# Nanobody design against a Clostridium DUF1659 domain-containing protein

Target, the DUF1659 domain-containing protein from Clostridium: MANSTISKSLLSLKVIVGKDEKGKDKFKKVRIGFLEDGADDSKIYEVSKEIEKFLSYPLGEIVKENTYSIEK

Starting binder, a nanobody numbered sequentially along its chain: EVQLVESGGGVVQPGGSLRLSCAASGSISGLRITAWYRQAPGKQRELVALISSSGVSSSADSVKGRFTISRVNAKDTVYLQMNSLRPEDTALYYCYMLLLGRYGSSAYWGQGTLVTVSS

Predicted complex (target, then binder):
């Protein structure tokens, strides 16, 4: 029986860099770094808002990208 | 607990270069954002540049093209290469680290290193 386990979690921020011809937001995804195992989502949100203060663009979306290992 | 030690400040003529170092020691794990701030006399502390643990970097418009932040992945050391220095770059430069670990976030400041640009 195979199982999946998280091997790493990447924090990325999608920032709003402008508008397209139809007036919709354009995004750029900025990789920030890898999260510790078990990092709490409310703390990730708080840190992302602190990082937003240093960015040239407003924060649109906070993204956690998980990579899984599949093992028997 | 993390300790930050800055070095590399000094006196330089306009147009000159300096490289600042921020060495971090202590127990460091998790997501790291390292930044350089500066504070000139009578001014508020301002962000100069930052770099993430993945190597993503950003710099203030006032120093863009002149200052470069970098890190050595095998060490917890972050550099600020300052080129084409101007008198308005004169300030006390601080290293700052925001660390997100398993149990929460912490912020750390160094003591600062003085940069003076004068003719």
């Amino acid at each position: 029986m195979a199982n999946s386990t998280i091997s790493k979690s990447l924090l990325s921020l999608k920032v709003i860099v402008g508008k397209d011809e139809k007036g919709k937001d354009k995004f750029k995804k900025v990789r920030i770094g890898f999260l510790e195992d078990g990092a709490d989502d409310s703390k990730i949100y708080e840190v992302s808002k602190e990082i937003e203060k240093f960015l040239s663009y407003p924060l649109g979306e906070i993204v956690k990208e998980n990579t899984y290992s599949i093992e028997k | 607990e993390v300790q930050l030690v800055e070095s590399g400040g000094g006196v330089v003529q306009p147009g000159g270069s300096l490289r600042l170092s921020c060495a971090a020691s202590g127990s460091i794990s998790g997501l790291r954002i390292t930044a350089w701030y500066r504070q000139a006399p009578g001014k508020q502390r301002e962000l100069v540049a930052l770099i993430s643990s993945s190597g993503v970097s950003s710099s203030a418009d006032s120093v863009k093209g002149r200052f470069t932040i970098s890190r050595v992945n095998a060490k917890d050391t972050v550099y600020l290469q300052m080129n084409s220095l101007r008198p308005e770059d004169t300030a006390l430069y601080y290293c700052y680290m925001l660390l997100l670990g398993r149990y929460g976030s912490s912020a750390y400041w160094g003591q600062g290193t003085l940069v003076t640009v004068s003719s």

Every structure and binding outcome described here is a computational prediction, not a measurement.

## Round 1

The binder swaps are p.Leu100Trp, p.Gly101Ser and p.Arg102Tyr, all in CDR3. Leu100 rests against target helix residues Lys43, Ile44 and Val47, Gly101 grazes target Glu36 and Ala39, and Arg102 hydrogen-bonds to the target's Asp37 backbone.

Predicted affinity decreases relative to the starting design. The variant has no reliable placement on the target, so contacts cannot explain the loss, though tryptophan may be too bulky for leucine's spot.

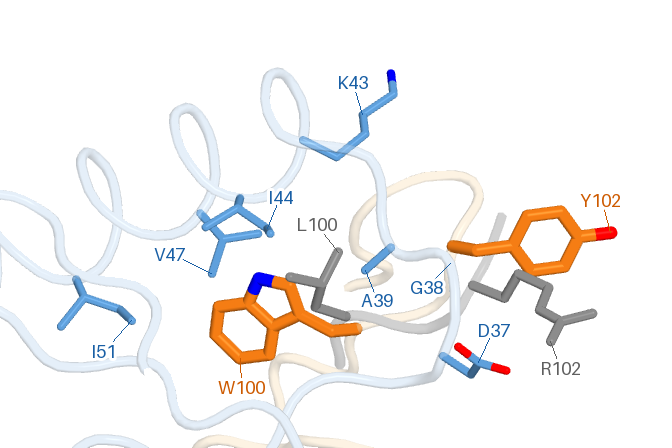
Binder p.Leu100Trp and p.Arg102Tyr, overlaid on the earlier pose near target Asp37, Lys43 and Val47, with old side chains gray, new ones orange and target residues blue. In every panel, a dashed line is a polar contact in that particular model; only those that persist from model to model count as bonds in the text.

## Round 2

This round combines p.Ser54Lys, p.Leu100Ile and p.Arg102Tyr. In CDR2, Ser54 hydrogen-bonds to the backbone of target strand residues Arg31 and Ile32. Leu100 meets the target helix, and Arg102 the target loop.

The variant loses predicted affinity, and the starting design remains the running best. Its pose is uncertain. Both losses so far share Tyr102, but neither isolates it.

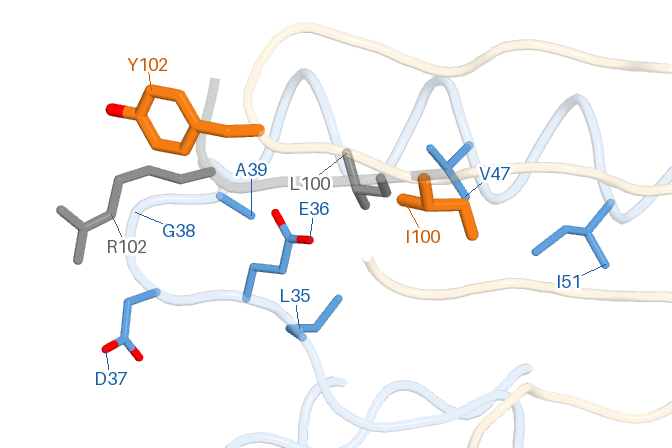
Binder p.Leu100Ile and p.Arg102Tyr near target Asp37 and Val47.

## Round 3

Consider p.Ser52Leu and p.Ser53Asp in CDR2. Ser52 touches target Ile32 and hydrogen-bonds to its backbone, while Ser53 only skims target Ile32, Gly33 and Phe34.

The pair improves predicted binding and becomes the running best. Leu52 gives up the hydrogen bond but stays against target Ile32. Asp53 lies on target Gly33 and pairs backbone to backbone with Ile32. Binder Leu31 gains target Leu11, and binder Ser54 settles against target Arg31 while losing a hydrogen bond to Ile32. Nonpolar contact combined with backbone pairing probably suits this strand.

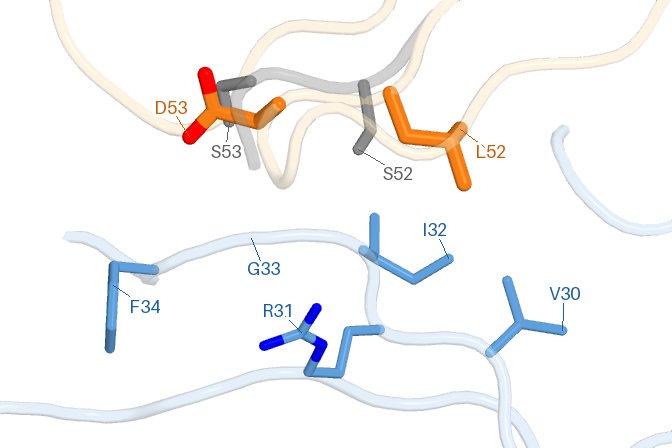
Binder p.Ser52Leu and p.Ser53Asp beside target Ile32, Gly33 and Phe34.

## Round 4

The swaps are p.Ser29Asp and p.Leu31Val in CDR1. Ser29 now only brushes target Glu36, while Leu31 covers target Leu11 and the stretch from Ile32 to Leu35.

Predicted affinity falls sharply relative to the running best. Asp29 puts a negative charge near target Glu36, and the shorter Val31 no longer reaches target Leu11 or Ile32. Repulsion and lost hydrophobic contact may both contribute.

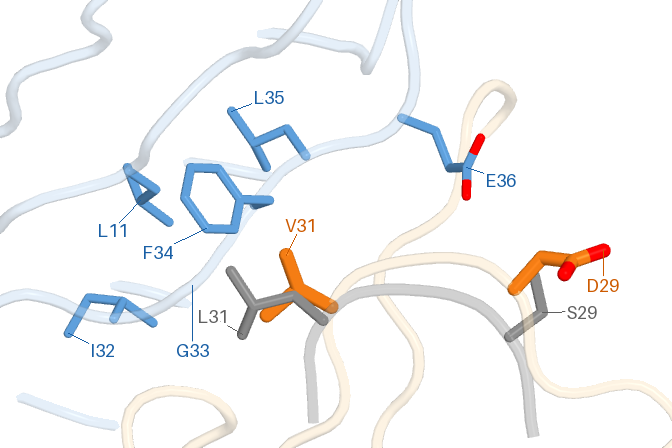
Binder p.Leu31Val and p.Ser29Asp with target Leu11, Ile32 and Glu36.

## Round 5

Here p.Leu31Phe accompanies p.Arg102His. Leu31 occupies the hydrophobic patch around target Leu11 and Ile32, and Arg102 bonds to the target's Asp37 backbone.

The variant loses much of its predicted affinity. No dependable pose emerges. A rigid ring may fit the patch poorly, or histidine may be too short to reach the target loop.

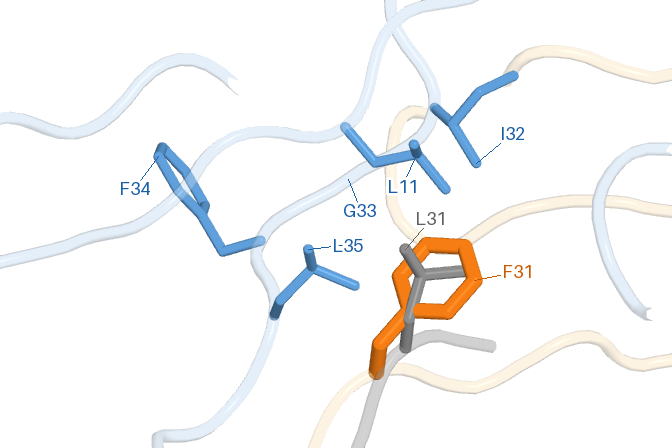
Binder p.Leu31Phe near target Leu11, Ile32 and Phe34.

## Round 6

Consider p.Gly30Tyr and p.Leu31Tyr. Gly30 hydrogen-bonds through its backbone to target Glu36, next to Leu31 on its hydrophobic patch.

Predicted binding worsens greatly, and the binder's position becomes unclear. Adjacent tyrosines could crowd a loop that lies close to the target.

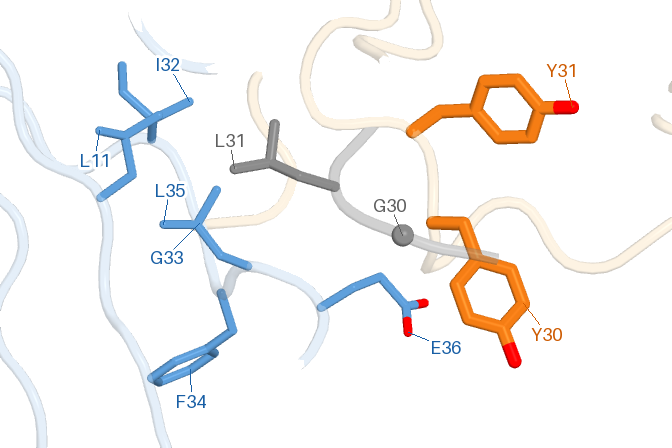
Binder p.Leu31Tyr and p.Gly30Tyr, overlaid on the earlier pose near target Leu11, Ile32 and Glu36.

## Round 7

The swaps are p.Ser54Gly, p.Leu100Ile and p.Gly104Pro. Ser54 touches and hydrogen-bonds to target Arg31 and Ile32. Leu100 sits on the target helix, whose Lys43 is just within reach of Gly104.

Predicted affinity drops far below the running best, without a trustworthy pose. Glycine may loosen CDR2, isoleucine branches closer to the backbone than leucine, and proline restricts CDR3. Any of these could be responsible.

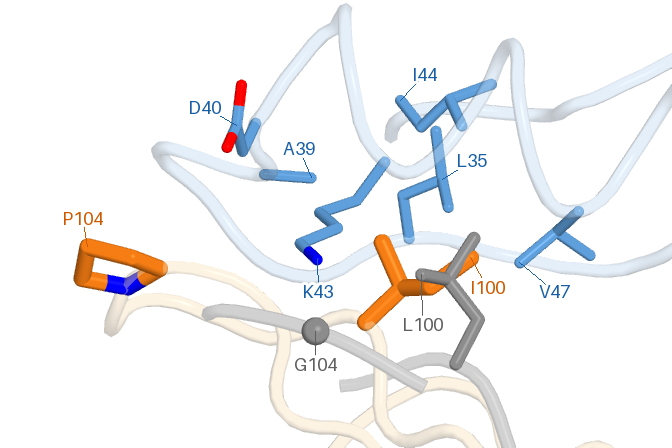
Binder p.Leu100Ile and p.Gly104Pro near target Lys43, Ile44 and Val47.

## Round 8

This round pairs p.Ser54Ala with p.Arg102Lys. Ser54 lies along target Arg31 and Ile32, and Arg102 bonds to the target's Asp37 backbone.

The variant gains predicted affinity and becomes the running best. Ala54 loses the hydrogen bond to target Arg31 but still touches it, and keeps its backbone pairing with Ile32. Lys102 rests on target Gly38 and pairs with the Asp40 backbone. Binder Asp53 adds a hydrogen bond to the target's Phe34 backbone, while framework Tyr37 leaves target Phe54. The serine hydroxyl appears dispensable, though the swaps cannot be credited separately.

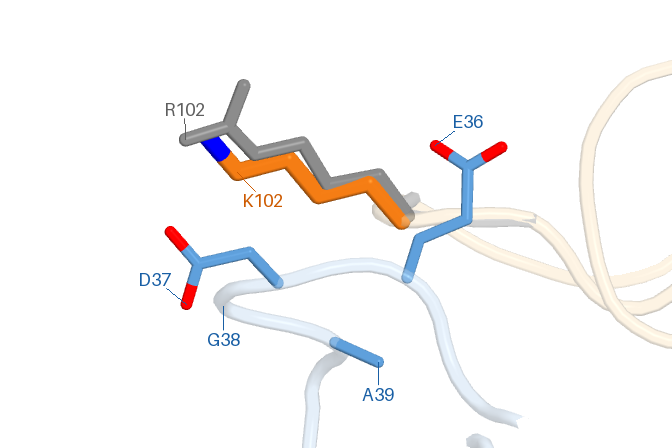
Binder p.Arg102Lys beside target Glu36, Asp37 and Gly38.

## Round 9

Consider p.Gly101Arg and p.Ala107Gly in CDR3. Gly101 grazes target Ala39, and Ala107 has no lasting target contact.

Predicted binding stays about level, and the running best is unchanged. Arg101 merely brushes target Glu36, and Gly107 remains free. Binder Leu100 gains target Leu35, but binder Ser29 and Gly30 lose their hydrogen bonds to Glu36, so the changes may cancel.

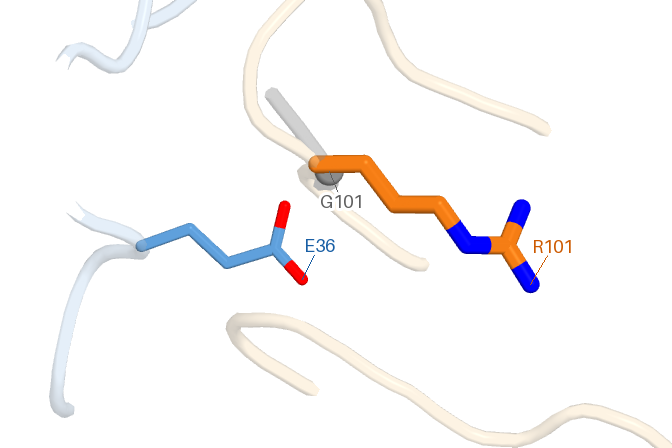
Binder p.Gly101Arg near target Glu36.

## Round 10

The swaps are p.Ser29Tyr, p.Ile33Met and p.Asp53Arg. Ser29 hydrogen-bonds to target Glu36, Ile33 touches target helix residue Ile51, and Asp53 holds the target strand from Ile32 to Phe34.

Predicted affinity decreases steeply, and the complex has no settled arrangement. Reversing the charge and adding length at binder position 53 is one plausible cause.

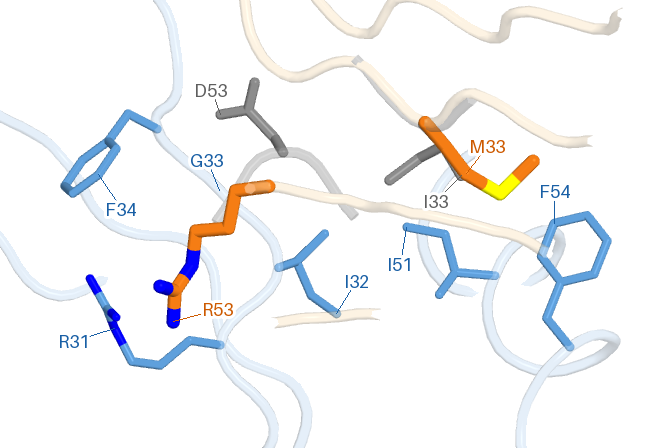
Binder p.Asp53Arg and p.Ile33Met, overlaid on the earlier pose near target Ile32, Phe34 and Ile51.

## Round 11

This round combines p.Val56Gly and p.Ser58Lys in CDR2 with p.Ser105Ile in CDR3. Val56 skims target Arg31, Ser58 makes no steady contact, and Ser105 grazes target Val47.

The variant gains predicted affinity, and all three swaps enter the running best. Gly56 stays off the target. Lys58 hydrogen-bonds to target Ser56 and the target's Phe54 backbone, and Ile105 lies against target Lys43, Glu46 and Val47. The longer side chains probably help by reaching underused surface, with isoleucine suiting both valine and the nonpolar stems of the charged residues.

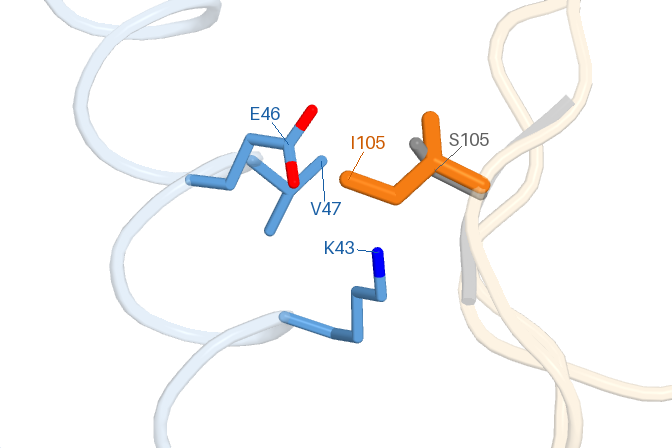
Binder p.Ser105Ile against target Lys43, Glu46 and Val47.

## Round 12

Consider p.Leu31Tyr, p.Ala54Thr and p.Ile105Asn. Leu31 fills the patch by target Leu11, Ala54 lies along target Arg31 and Ile32, and Ile105 covers part of the target helix.

Predicted binding becomes much worse, with no credible pose. Tyr31 features in a second large loss, but a branched Thr54 or polar Asn105 could also be at fault.

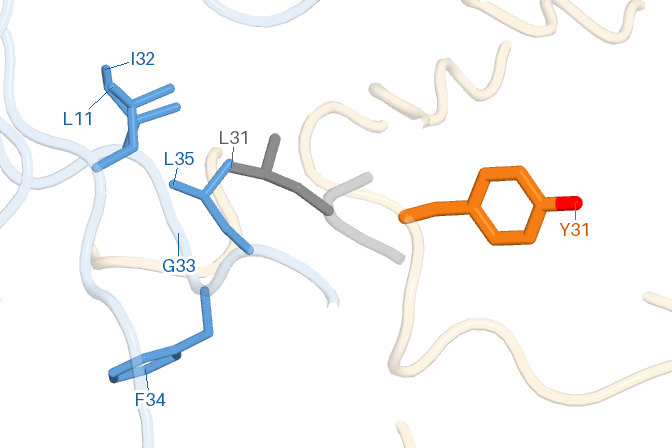
Binder p.Leu31Tyr, overlaid on the earlier pose near target Leu11, Ile32 and Phe34.

## Round 13

The swaps are p.Gly30Glu, p.Leu52Arg and p.Asp53Ile. Gly30's backbone bonds to target Glu36, Leu52 touches target Ile32, and Asp53 bonds to the target backbone at Ile32 and Phe34.

Predicted affinity is far below the running best, and the docking is unresolved. Glu30 may repel target Glu36, Arg52 brings charge to a nonpolar spot, and Ile53 has no side-chain group for hydrogen bonding.

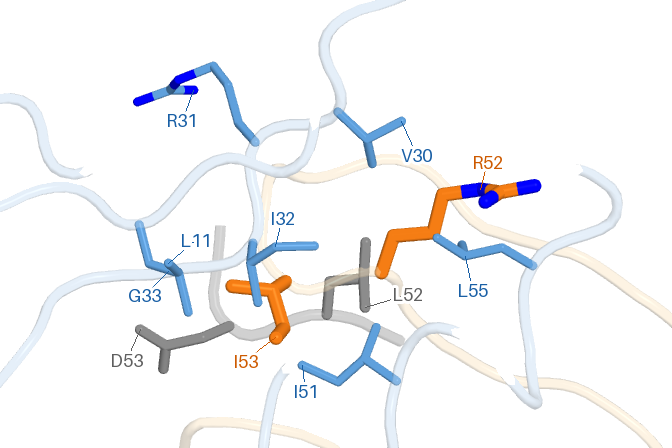
Binder p.Asp53Ile and p.Leu52Arg, overlaid on the earlier pose near target Ile32 and Gly33.

## Round 14

Here p.Leu52Asn, p.Asp53His and p.Lys58Tyr all alter CDR2. Leu52 and Asp53 meet the target strand around Ile32, while Lys58 bonds to target Phe54 and Ser56.

The variant suffers a large loss of predicted affinity. Without a reliable pose, the cause is open, although disturbing both of these strand contacts is a likely contributor.

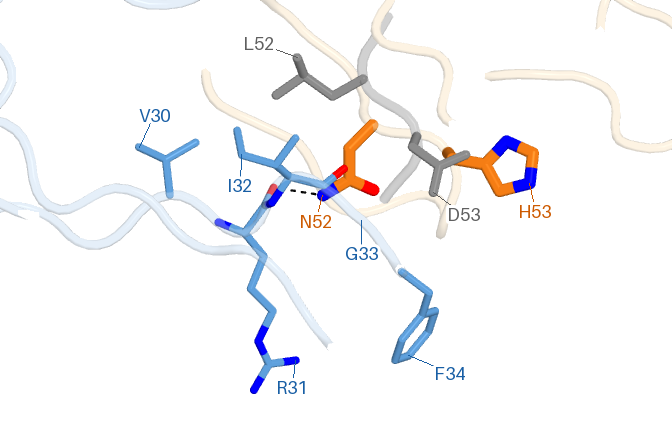
Binder p.Leu52Asn and p.Asp53His near target Ile32, Gly33 and Phe34.

## Round 15

Consider p.Asp53Glu and p.Lys58Arg, which both preserve charge. Asp53 contacts target Ile32 and Gly33 and bonds to the Phe34 backbone. Lys58 bonds to target Phe54 and Ser56.

Predicted binding worsens sharply. Arg58 keeps lysine's hydrogen bonds, and Glu53 retains target Ile32 and Gly33 but loses the bond to Phe34. This suggests that aspartate's length matters, although the swap is not tested alone.

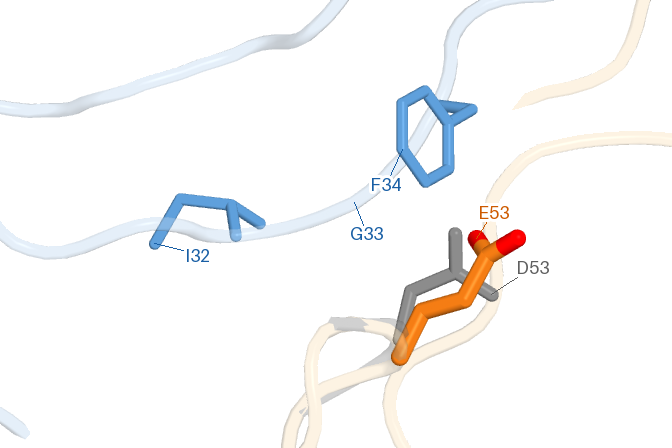
Binder p.Asp53Glu beside target Ile32, Gly33 and Phe34.

## Round 16

The swaps are p.Ser29Ala and p.Asp53Arg. Ser29 hydrogen-bonds to target Glu36, and Asp53 grips the target strand.

Predicted affinity decreases greatly relative to the running best. Ala29 only brushes target Glu36, Arg53 only skims target Ile32, and binder Leu31 loses target Phe34. The hydrogen bonds at both swapped positions disappear, which probably loosens the hold on the strand and adjoining loop.

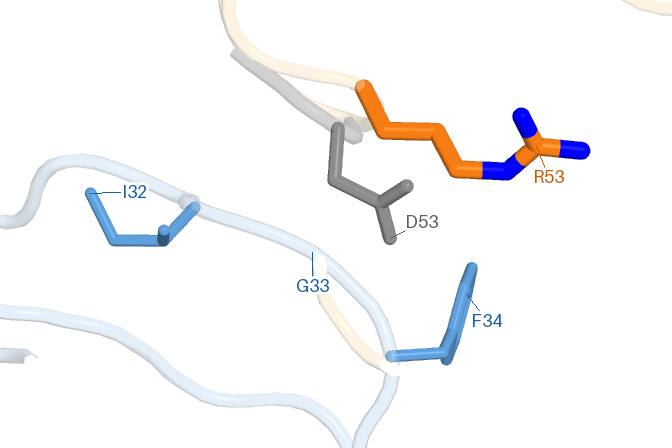
Binder p.Asp53Arg beside target Ile32, Gly33 and Phe34.

## Round 17

This round combines p.Gly30Gln, p.Leu31Tyr and p.Leu50Ile. Gly30 bonds to target Glu36, Leu31 covers the patch around target Ile32, and Leu50 in CDR2 touches target Phe54.

The variant loses much of its predicted affinity and has no well-defined pose. It resembles Round 6, again suggesting little room for bulk at binder positions 30 and 31.

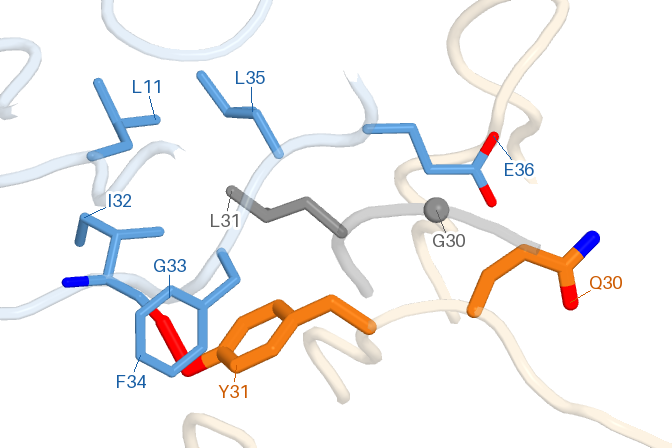
Binder p.Leu31Tyr and p.Gly30Gln near target Leu11, Ile32 and Glu36.

## Round 18

Consider p.Leu31Phe, p.Leu100Ile and p.Gly101Ser. Leu31 and Leu100 cover the target's strand and helix patches respectively, and Gly101 grazes target Glu36.

Predicted binding is far worse, and the placement is uncertain. Each swap has appeared in an earlier loss, so none can be singled out, but leucine's shape may matter at both patches.

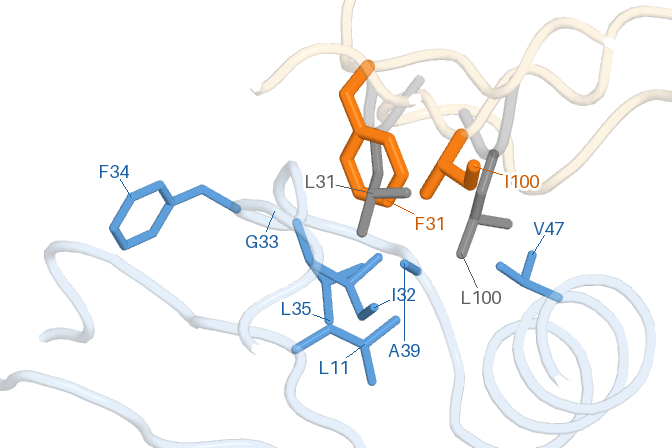
Binder p.Leu31Phe and p.Leu100Ile near target Leu11, Ile32 and Val47.

## Round 19

The swaps are p.Ile33Val, p.Ser57Thr and p.Gly101Thr. Ile33 in CDR1 touches target Ile51, Ser57 in CDR2 has no steady contact, and Gly101 grazes target Glu36.

Predicted affinity increases, and this variant becomes the running best. Val33 touches target Phe54 as well as Ile51, Thr57 stays clear, and Thr101 brushes target Glu36 and Ala39. Binder Lys102 gains contact with target Gly38 and a backbone hydrogen bond to Glu36. Binder Gly30 loses its bond to Glu36, and framework Leu47 leaves target Phe54. A smaller residue may seat better against the helix, though the contacts do not identify a single cause.

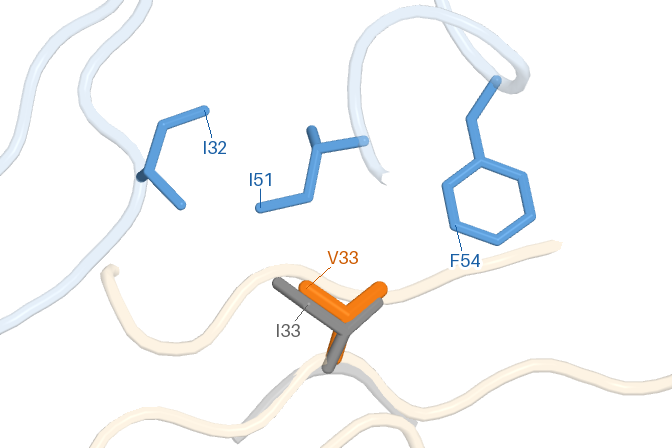
Binder p.Ile33Val with target Ile32, Ile51 and Phe54.

## The best design

The Round 19 design is the best overall, carrying the swaps from Rounds 3, 8, 11 and 19. Its interface is modelled with confidence, and its predicted binding is far better than that of the start.

Final binder: EVQLVESGGGVVQPGGSLRLSCAASGSISGLRVTAWYRQAPGKQRELVALILDAGGTKSADSVKGRFTISRVNAKDTVYLQMNSLRPEDTALYYCYMLLLTKYGISAYWGQGTLVTVSS

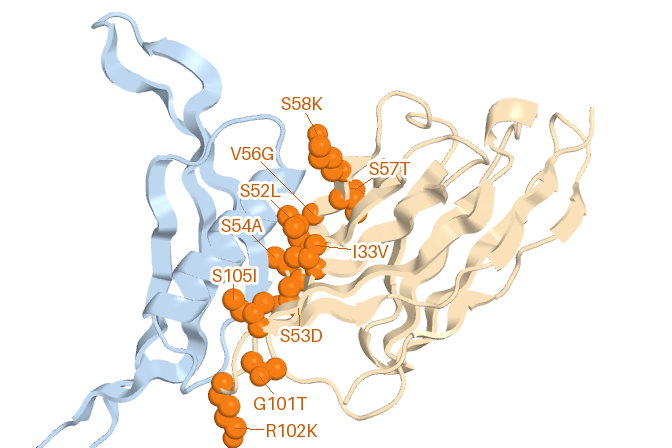
The final complex, with the target pale blue, the binder pale orange and side chains that differ from the start as orange spheres.

## What this target wants from a binder

Along the target strand from Arg31 to Phe34, the predictions favor aliphatic side chains and backbone pairing. Binder Leu31 spans target Leu11, Ile32, Gly33 and Phe34, and Leu52 also covers Ile32. A small Ala54 and a short, acidic Asp53 both pair with the target's Ile32 backbone, and Asp53 also bonds to Phe34.

On the target helix, they favor moderately sized hydrophobic residues. Binder Leu98, Leu100 and Ile105 gather around target Val47, while Val33 and Leu50 meet target Phe54. The long Lys58 also lies against target Phe54 in the final model.

At the acidic target loop, they favor a small hydrogen-bond donor, binder Ser29, facing Glu36, with Lys102 lying along Glu36 and Gly38. Binder position 101 is more peripheral and can accept arginine or threonine.

The predictions disfavor rings or a shorter side chain at binder position 31, bulk at 30, acids near target Glu36, rings at 102, and replacements for Leu52, Asp53 or Leu100. Every swap is tested alongside others, so these preferences are inferred from combinations.